# Designing an antibody Fv against excisionase

Target, excisionase (residues unprefixed): MNNTDVPIWEKYSLTLEEASKYFRIGEKKLRRLVEENPDADWFVMNGNRIQIKRKPFEKFFDTLNVI

Starting Fv (heavy chain H:, light chain L:, each numbered sequentially): VH: QVQLVQSGAEVKKPGASVKVSCKASGYTFTGYFLHWVRQAPGQGLEWMGRINPNDGKAKYAPRLQDRVTMTRDTSTSTVYMELSSLRSEDTAVYYCASLRNGEPYWGQGTTVTVSS VL: DVVMTQSPLSLPVTLGQPASISCKSSQSVVNIFGVSQLNWFQQRPGQSPRRLIYQASTRDPGVPDRFSGSGSGTDFTLKISRVEAEDVGVYYCLQQRRGLYLFGQGTRLEIK

Folding the sequences together gives this model.
């Protein structure tokens, strides 16, 4: 048993893979979203890795008209 | 507290290059994109480009892309803007800035004067 | 080529009266998700620029609610409901499209 894993719906930040599963958005599209929104508050950069802030991205996602 | 502290004023001759630094502090372990914006005396603002300080990749304004290079040094939390083949119209105040939504921060500006 | 046009370029206003500044882009600044990537900045005399509004209508923290932004697509407006003496300065719109940025030419707001 590995009880150090936080369920995705409880995590503060998600990897692109986790965010892809949770939001049902392809990883390539998530990368494009970051590139097209460099000043957005719903992601952070950790080296070459992108992490999606779950709650801010949920709010951003709620405002979208088109996926 | 986030601060963007820029290098001091520069005086250059036409044809030379200038490299302006911008040291970030109060930033924690995650970096955001940093922008360079300039303003000639009595003129409006001009966006020059932005850099991702984590991987060093930059995008530049098309008008300047042949002359501007942006780099960073992660060990000192510093980004650099280098402008080459200077002309008198490059005389301006150069700002670095974070434009993150809800958390904007500006450097104090660096005056670059290009004169013969 | 993309063009940002602000109007008016000079805006004298009586203290306590409203002010309205327009910004028009030659191309839509709406991204594929329907979000208008349009910012408004204020630059007081002798100071660095300060952002007021991002994403057309959202105020940054500490920006008074007398500032409001509206519009979508190509046409955007910054309104000041009641102008105060501290509002003197130059106002710029800034568009973002696909990670590239472009400022409008600026609107000088003065108290008459």
């Amino acid at each position: 048993m590995n009880n150090t894993d936080v369920p995705i719906w409880e995590k503060y930040s998600l990897t692109l893979e986790e965010a892809s599963k949770y939001f049902r958005i392809g990883e390539k599209k998530l990368r494009r979203l970051v590139e097209e929104n460099p000043d957005a508050d719903w992601f952070v950069m950790n080296g070459n890795r992108i992490q999606i802030k779950r709650k801010p991205f949920e709010k951003f996602f709620d405002t979208l008209n088109v996926i | 507290q986030v601060q963007l502290v820029q290098s001091g004023a520069e005086v250059k001759k036409p044809g030379a290059s200038v490299k302006v630094s911008c040291k970030a502090s109060g930033y924690t372990f995650t970096g955001y994109f940093l922008h360079w914006v300039r303003q000639a005396p009595g003129q409006g603002l001009e966006w020059m480009g932005r850099i991702n300080p984590n991987d060093g990749k930059a995008k530049y304004a098309p008008r300047l892309q042949d002359r501007v290079t942006m780099t960073r040094d992660t060990s000192t939390s510093t980004v650099y803007m280098e402008l080459s083949s200077l002309r008198s119209e490059d005389t301006a105040v150069y700002y670095c800035a974070s434009l993150r939504n809800g958390e904007p921060y500006w450097g104090q500006g660096t005056t670059v004067t290009v004169s013969s | 080529d993309v063009v940002m046009t602000q109007s008016p370029l000079s805006l004298p206003v009586t203290l306590g009266q409203p002010a309205s500044i327009s910004c028009k882009s030659s191309q839509s600044v709406v991204n594929i998700f329907g979000v208008s990537q349009l910012n408004w900045f204020q630059q007081r005399p002798g100071q660095s620029p300060r952002r007021l509004i991002y994403q057309a209508s959202t105020r940054d923290p500490g920006v008074p609610d007398r500032f409001s932004g509206s519009g979508s697509g190509t046409d955007f407006t910054l309104k000041i409901s009641r102008v105060e003496a501290e509002d003197v300065g130059v106002y710029y719109c800034l568009q973002q499209r696909r990670g590239l940025y472009l400022f409008g030419q600026g609107t000088r707001l003065e108290i008459k």

All structures and outcomes here are model predictions, untested by experiment.

## Trial 1: H:F33W and L:N31D

Q: H:F33 in CDR-H1 packs against P38, F43 and M45, while L:N31 in CDR-L1 hydrogen-bonds to N37. What do tryptophan and aspartate do here?

A: Computed binding stays about level, and neither swap is kept. The larger ring trades F43 and M45 for V34, perhaps an even exchange, and the aspartate only grazes N37.

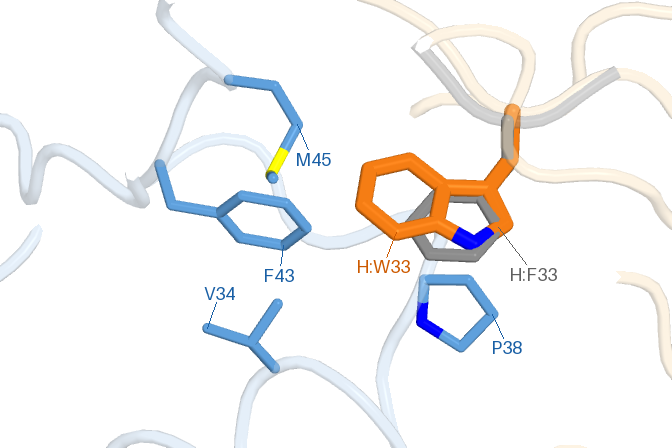
H:F33W near V34, P38, F43 and M45, with the old side chain gray, the new one orange and target residues blue. Throughout, dashed lines are the polar contacts of just the one model drawn; only those that persist from model to model count as bonds in the text.

## Trial 2: H:Y32M and H:L99Y

Q: H:Y32 rests on V44 in a target strand, and H:L99 in CDR-H3 brushes D39. What if they become methionine and tyrosine?

A: The variant is predicted to bind more weakly than the starting design. It cannot be placed reliably, so contacts offer no explanation.

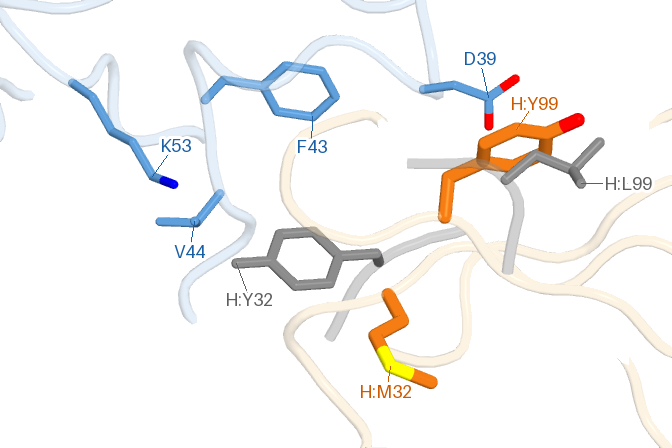
H:Y32M and H:L99Y with D39, F43, V44 and K53.

## Trial 3: H:G31R and H:R50N

Q: H:G31 lightly touches M45, as H:R50 does E35. What follows from arginine at the first position and asparagine at the second?

A: Predicted binding hardly moves, so the starting design stays. H:R31 skims M45 and H:N50 skims P38, leaving both contacts marginal.

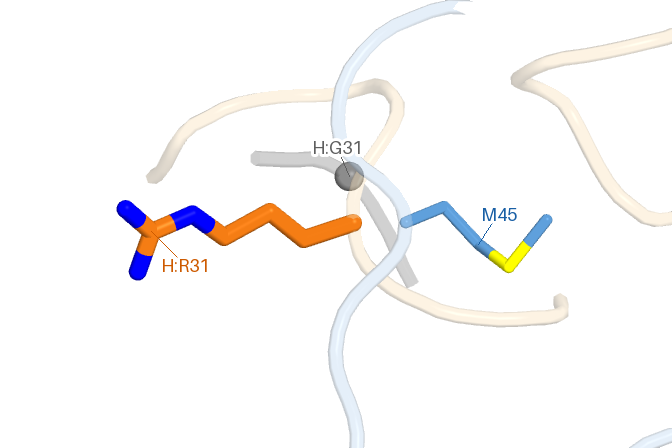
H:G31R beside M45.

## Trial 4: H:R100F and H:N101R

Q: In CDR-H3, H:R100 hydrogen-bonds to the D41 backbone but lies near the similarly charged K53. H:N101 packs against D39 and bonds to it backbone to backbone. How do phenylalanine and arginine fare?

A: Computed binding goes down, and the pose is uncertain. The swaps may disrupt this loop's hydrogen bonds.

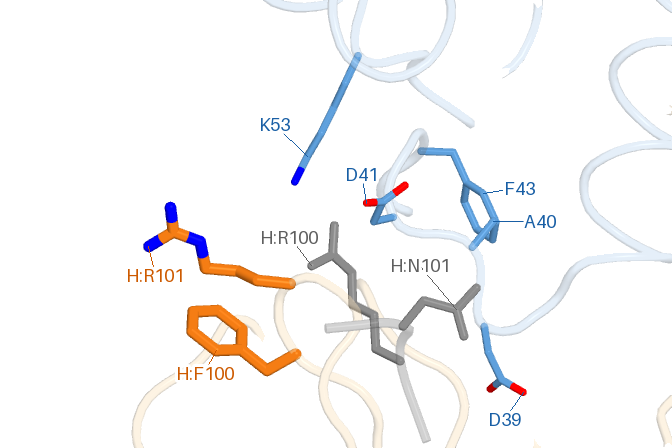
H:R100F and H:N101R, overlaid on the earlier pose, with D39, A40, D41, F43 and K53.

## Trial 5: L:F33Y and L:G34T

Q: In CDR-L1, L:F33 lies against the target's hydrophobic L33, F60 and L64, while L:G34 has no lasting contact. What do tyrosine and threonine change?

A: The variant is predicted to bind far more tightly and becomes the running best. L:Y33 keeps the packing and hydrogen-bonds to the helical E36, while L:T34 makes no stable contact. L:R98 and L:G99 also engage E36, though L:N31 loses its bond to N37. The added hydroxyl plausibly helps anchor E36, but neither swap is tested alone.

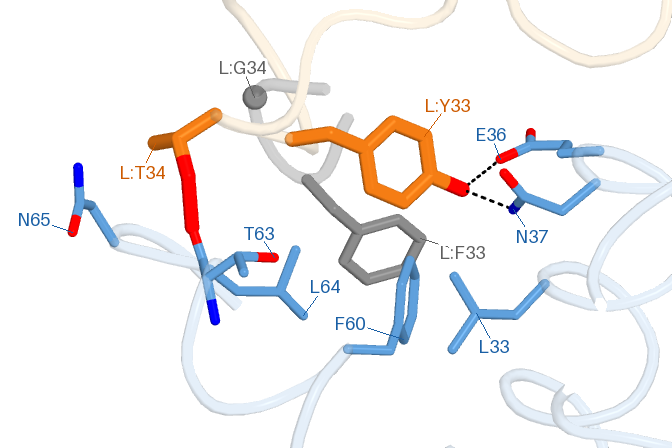
L:F33Y and L:G34T with L33, E36, N37, F60, T63, L64 and N65.

## Trial 6: H:L99M and L:V35A

Q: H:L99 grazes D39, and L:V35 has no consistent target partner. What happens with methionine and alanine?

A: The pair is predicted to diminish binding and is dropped. Local contacts are unchanged, but a salt bridge from H:R50 to E35 disappears, suggesting an indirect effect.

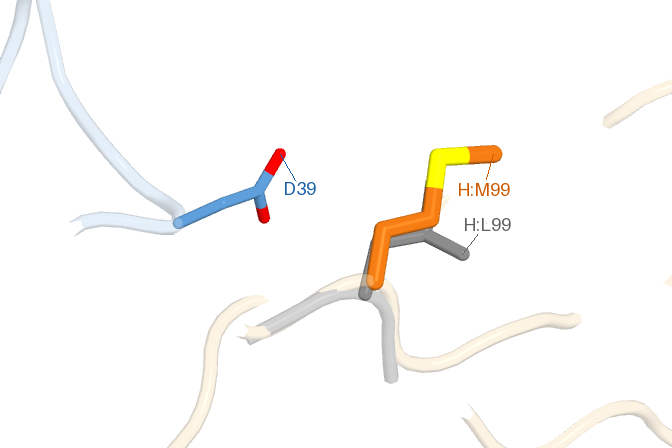
H:L99M beside D39.

## Trial 7: H:N101H and L:Q96N

Q: H:N101 has a backbone hydrogen bond with D39, and L:Q96 in CDR-L3 bonds to the E36 backbone. How do histidine and the shorter asparagine compare?

A: Computed binding goes up, making this the running best. Both bonds survive, and the histidine packs against D39 and A40 in a target loop. That packing may outweigh losses elsewhere, including the H:R50 salt bridge, although either swap could be responsible.

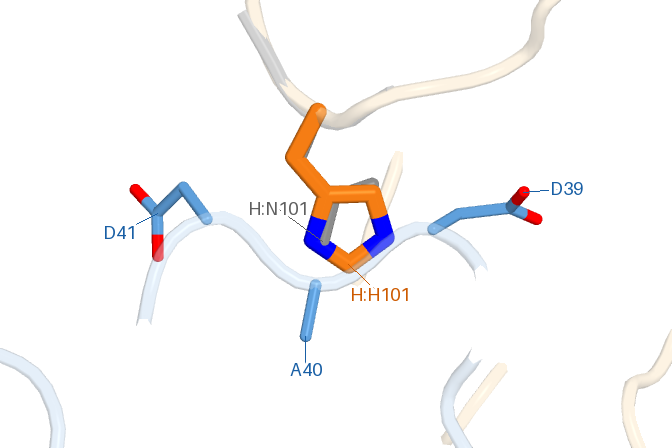
H:N101H with D39, A40 and D41.

## Trial 8: L:I32D and L:G99D

Q: L:I32 skims T63 through V66, and L:G99 bonds backbone to backbone with E36. What does aspartate do at both positions?

A: This is a poorer predicted binder than the running best. L:D32 only brushes V66, while L:D99 loses the backbone bond and presses against E35, E36 and P38. An acid probably sits poorly beside those glutamates.

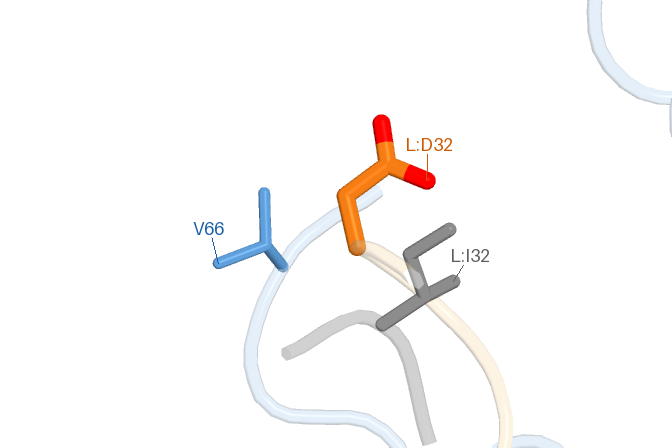
L:I32D beside V66.

## Trial 9: H:G31R and H:N54S

Q: H:G31 grazes M45, while H:N54 in CDR-H2 packs against it and bonds to the G47 backbone. What comes of arginine and serine?

A: The variant is a better predicted binder and takes over as the running best. H:R31 has no persistent contact, H:S54 only brushes M45, G47 and N48, and H:F33 leaves M45. These thinner contacts do not explain the gain.

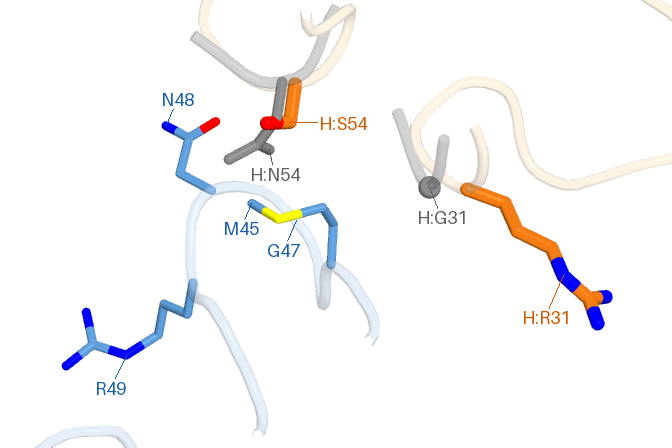
H:G31R and H:N54S with M45, G47, N48 and R49.

## Trial 10: H:N52Y and H:S54K

Q: H:N52 lightly touches M45, and H:S54 skims M45, G47 and N48. What do the larger tyrosine and lysine bring?

A: Computed binding goes down sharply, and both are discarded. Yet both pack against M45, and the lysine also rests on N48 and bonds to its backbone. The added bulk may strain the fit, though the contacts themselves reveal no cause.

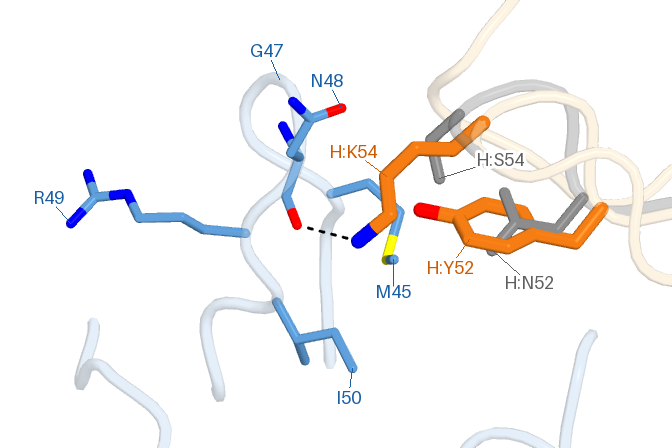
H:N52Y and H:S54K with M45, G47, N48, R49 and I50.

## Trial 11: H:K57Y and H:L99M

Q: H:K57 in CDR-H2 forms a salt bridge with E35, and H:L99 brushes D39. What is the effect of tyrosine and methionine?

A: The variant is predicted to bind more weakly, so the running best stands. Tyrosine packs against E35 but cannot pair with its charge, and L:Y33 loses its bond to E36. Methionine still grazes D39 and, having also featured in trial 6, may share the blame.

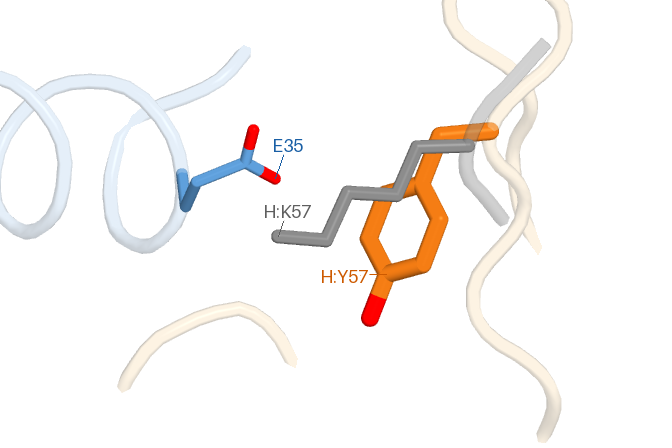
H:K57Y beside E35.

## Trial 12: L:N96Q and L:R98P

Q: L:N96 bonds to the E36 backbone. L:R98 packs against E36 and forms a salt bridge with it, despite the nearby R32. What do glutamine and proline do?

A: They make a much poorer predicted binder and are dropped. Both touch E36 only lightly, and L:Y33 loses its hold on E36, F60 and L64. Glutamine made the backbone bond in earlier designs, so the uncharged, rigid proline is the likelier cause.

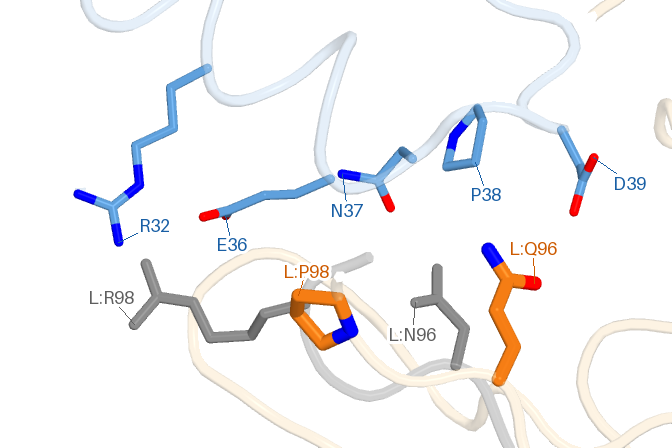
L:N96Q and L:R98P with R32, E36, N37, P38 and D39.

## Trial 13: L:V35T and L:G99K

Q: L:V35 now packs against the helical T63, and L:G99 has its backbone bond with E36. How do threonine and lysine perform?

A: Computed binding goes down, leaving the running best in place. Threonine loses T63, and lysine rests on E36 without the backbone bond. Since both acid and base lose that bond, it may depend on glycine's small size or flexibility.

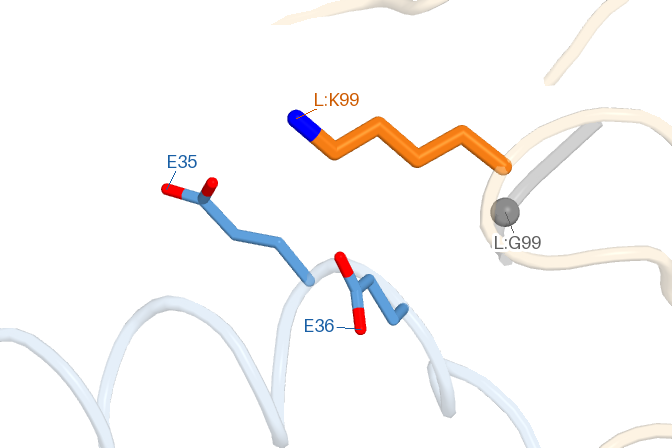
L:G99K with E35 and E36.

## Trial 14: L:G99S and L:Y101F

Q: In CDR-L3, L:G99 bonds to E36, while L:Y101 packs against P38 and hydrogen-bonds to D39. What follows from serine and phenylalanine?

A: The variant is predicted to bind far more weakly and is set aside. No dependable pose emerges. Removing the tyrosine hydroxyl presumably costs the D39 bond, and serine may disturb the loop.

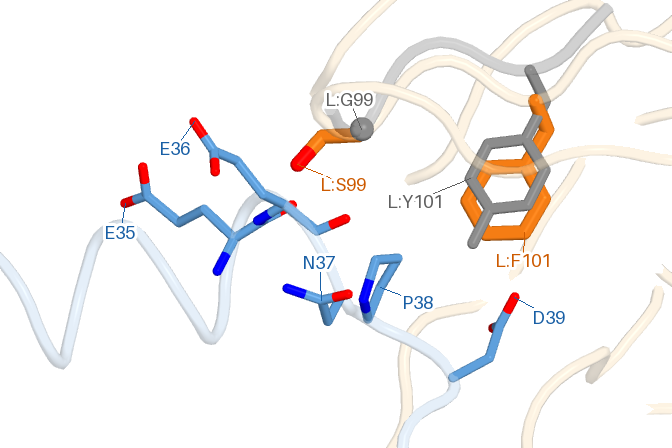
L:G99S and L:Y101F, overlaid on the earlier pose, with E35, E36, N37, P38 and D39.

## Trial 15: L:G99K and L:Y101H

Q: L:G99 again starts out bonded to E36, with L:Y101 on P38 and D39. What about lysine and histidine?

A: The pair is predicted to diminish binding greatly. Neither residue keeps a stable contact, and L:Y33 loses its E36 bond. The drop exceeds that of trial 13, which shares the lysine, suggesting that the tyrosine matters.

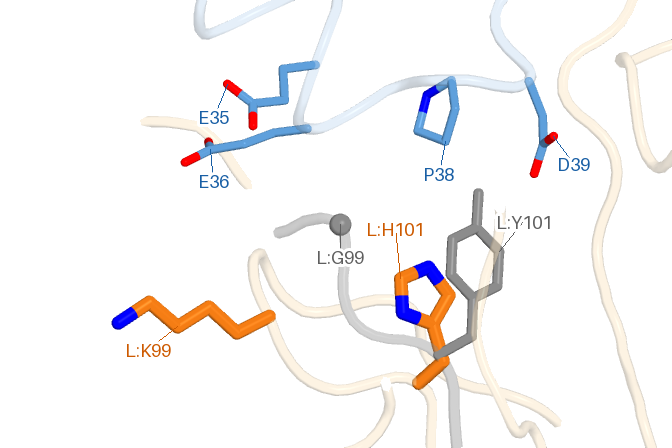
L:G99K and L:Y101H with E35, E36, P38 and D39.

## The resulting design

The overall best comes from trial 9 and carries H:G31R, H:N54S, H:N101H, L:F33Y, L:G34T and L:Q96N. It has a confidently modelled interface and is predicted to bind far more tightly than the start.

Final sequence: VH: QVQLVQSGAEVKKPGASVKVSCKASGYTFTRYFLHWVRQAPGQGLEWMGRINPSDGKAKYAPRLQDRVTMTRDTSTSTVYMELSSLRSEDTAVYYCASLRHGEPYWGQGTTVTVSS VL: DVVMTQSPLSLPVTLGQPASISCKSSQSVVNIYTVSQLNWFQQRPGQSPRRLIYQASTRDPGVPDRFSGSGSGTDFTLKISRVEAEDVGVYYCLQNRRGLYLFGQGTRLEIK

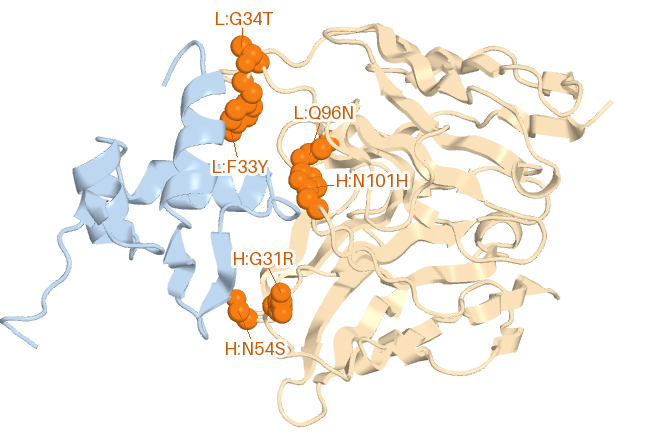
The final complex, with the target pale blue, the binder pale orange and changed side chains as orange spheres.

## What this target wants

The predictions favor a binder that grips the stretch from E35 to D39. E36 takes a hydroxyl from L:Y33, a positive charge from L:R98, an amide bond to its backbone from L:N96 and a backbone partner in L:G99. E35 pairs with the basic H:K57. Rings suit P38 and D39: H:F33 and L:Y101 cover the proline, while L:Y101, H:H35 and H:H101 hydrogen-bond to the aspartate.

Nearby, the target's L33, F60 and L64 suit the aromatic ring of L:Y33, and T63 and V66 suit the branched, nonpolar L:V35 and L:I32.

Because swaps come in pairs, individual blame remains an inference. Still, the predictions argue against replacing L:G99, L:Y101 or H:L99, removing the charge at H:K57 or L:R98, and enlarging H:N52 and H:S54 together.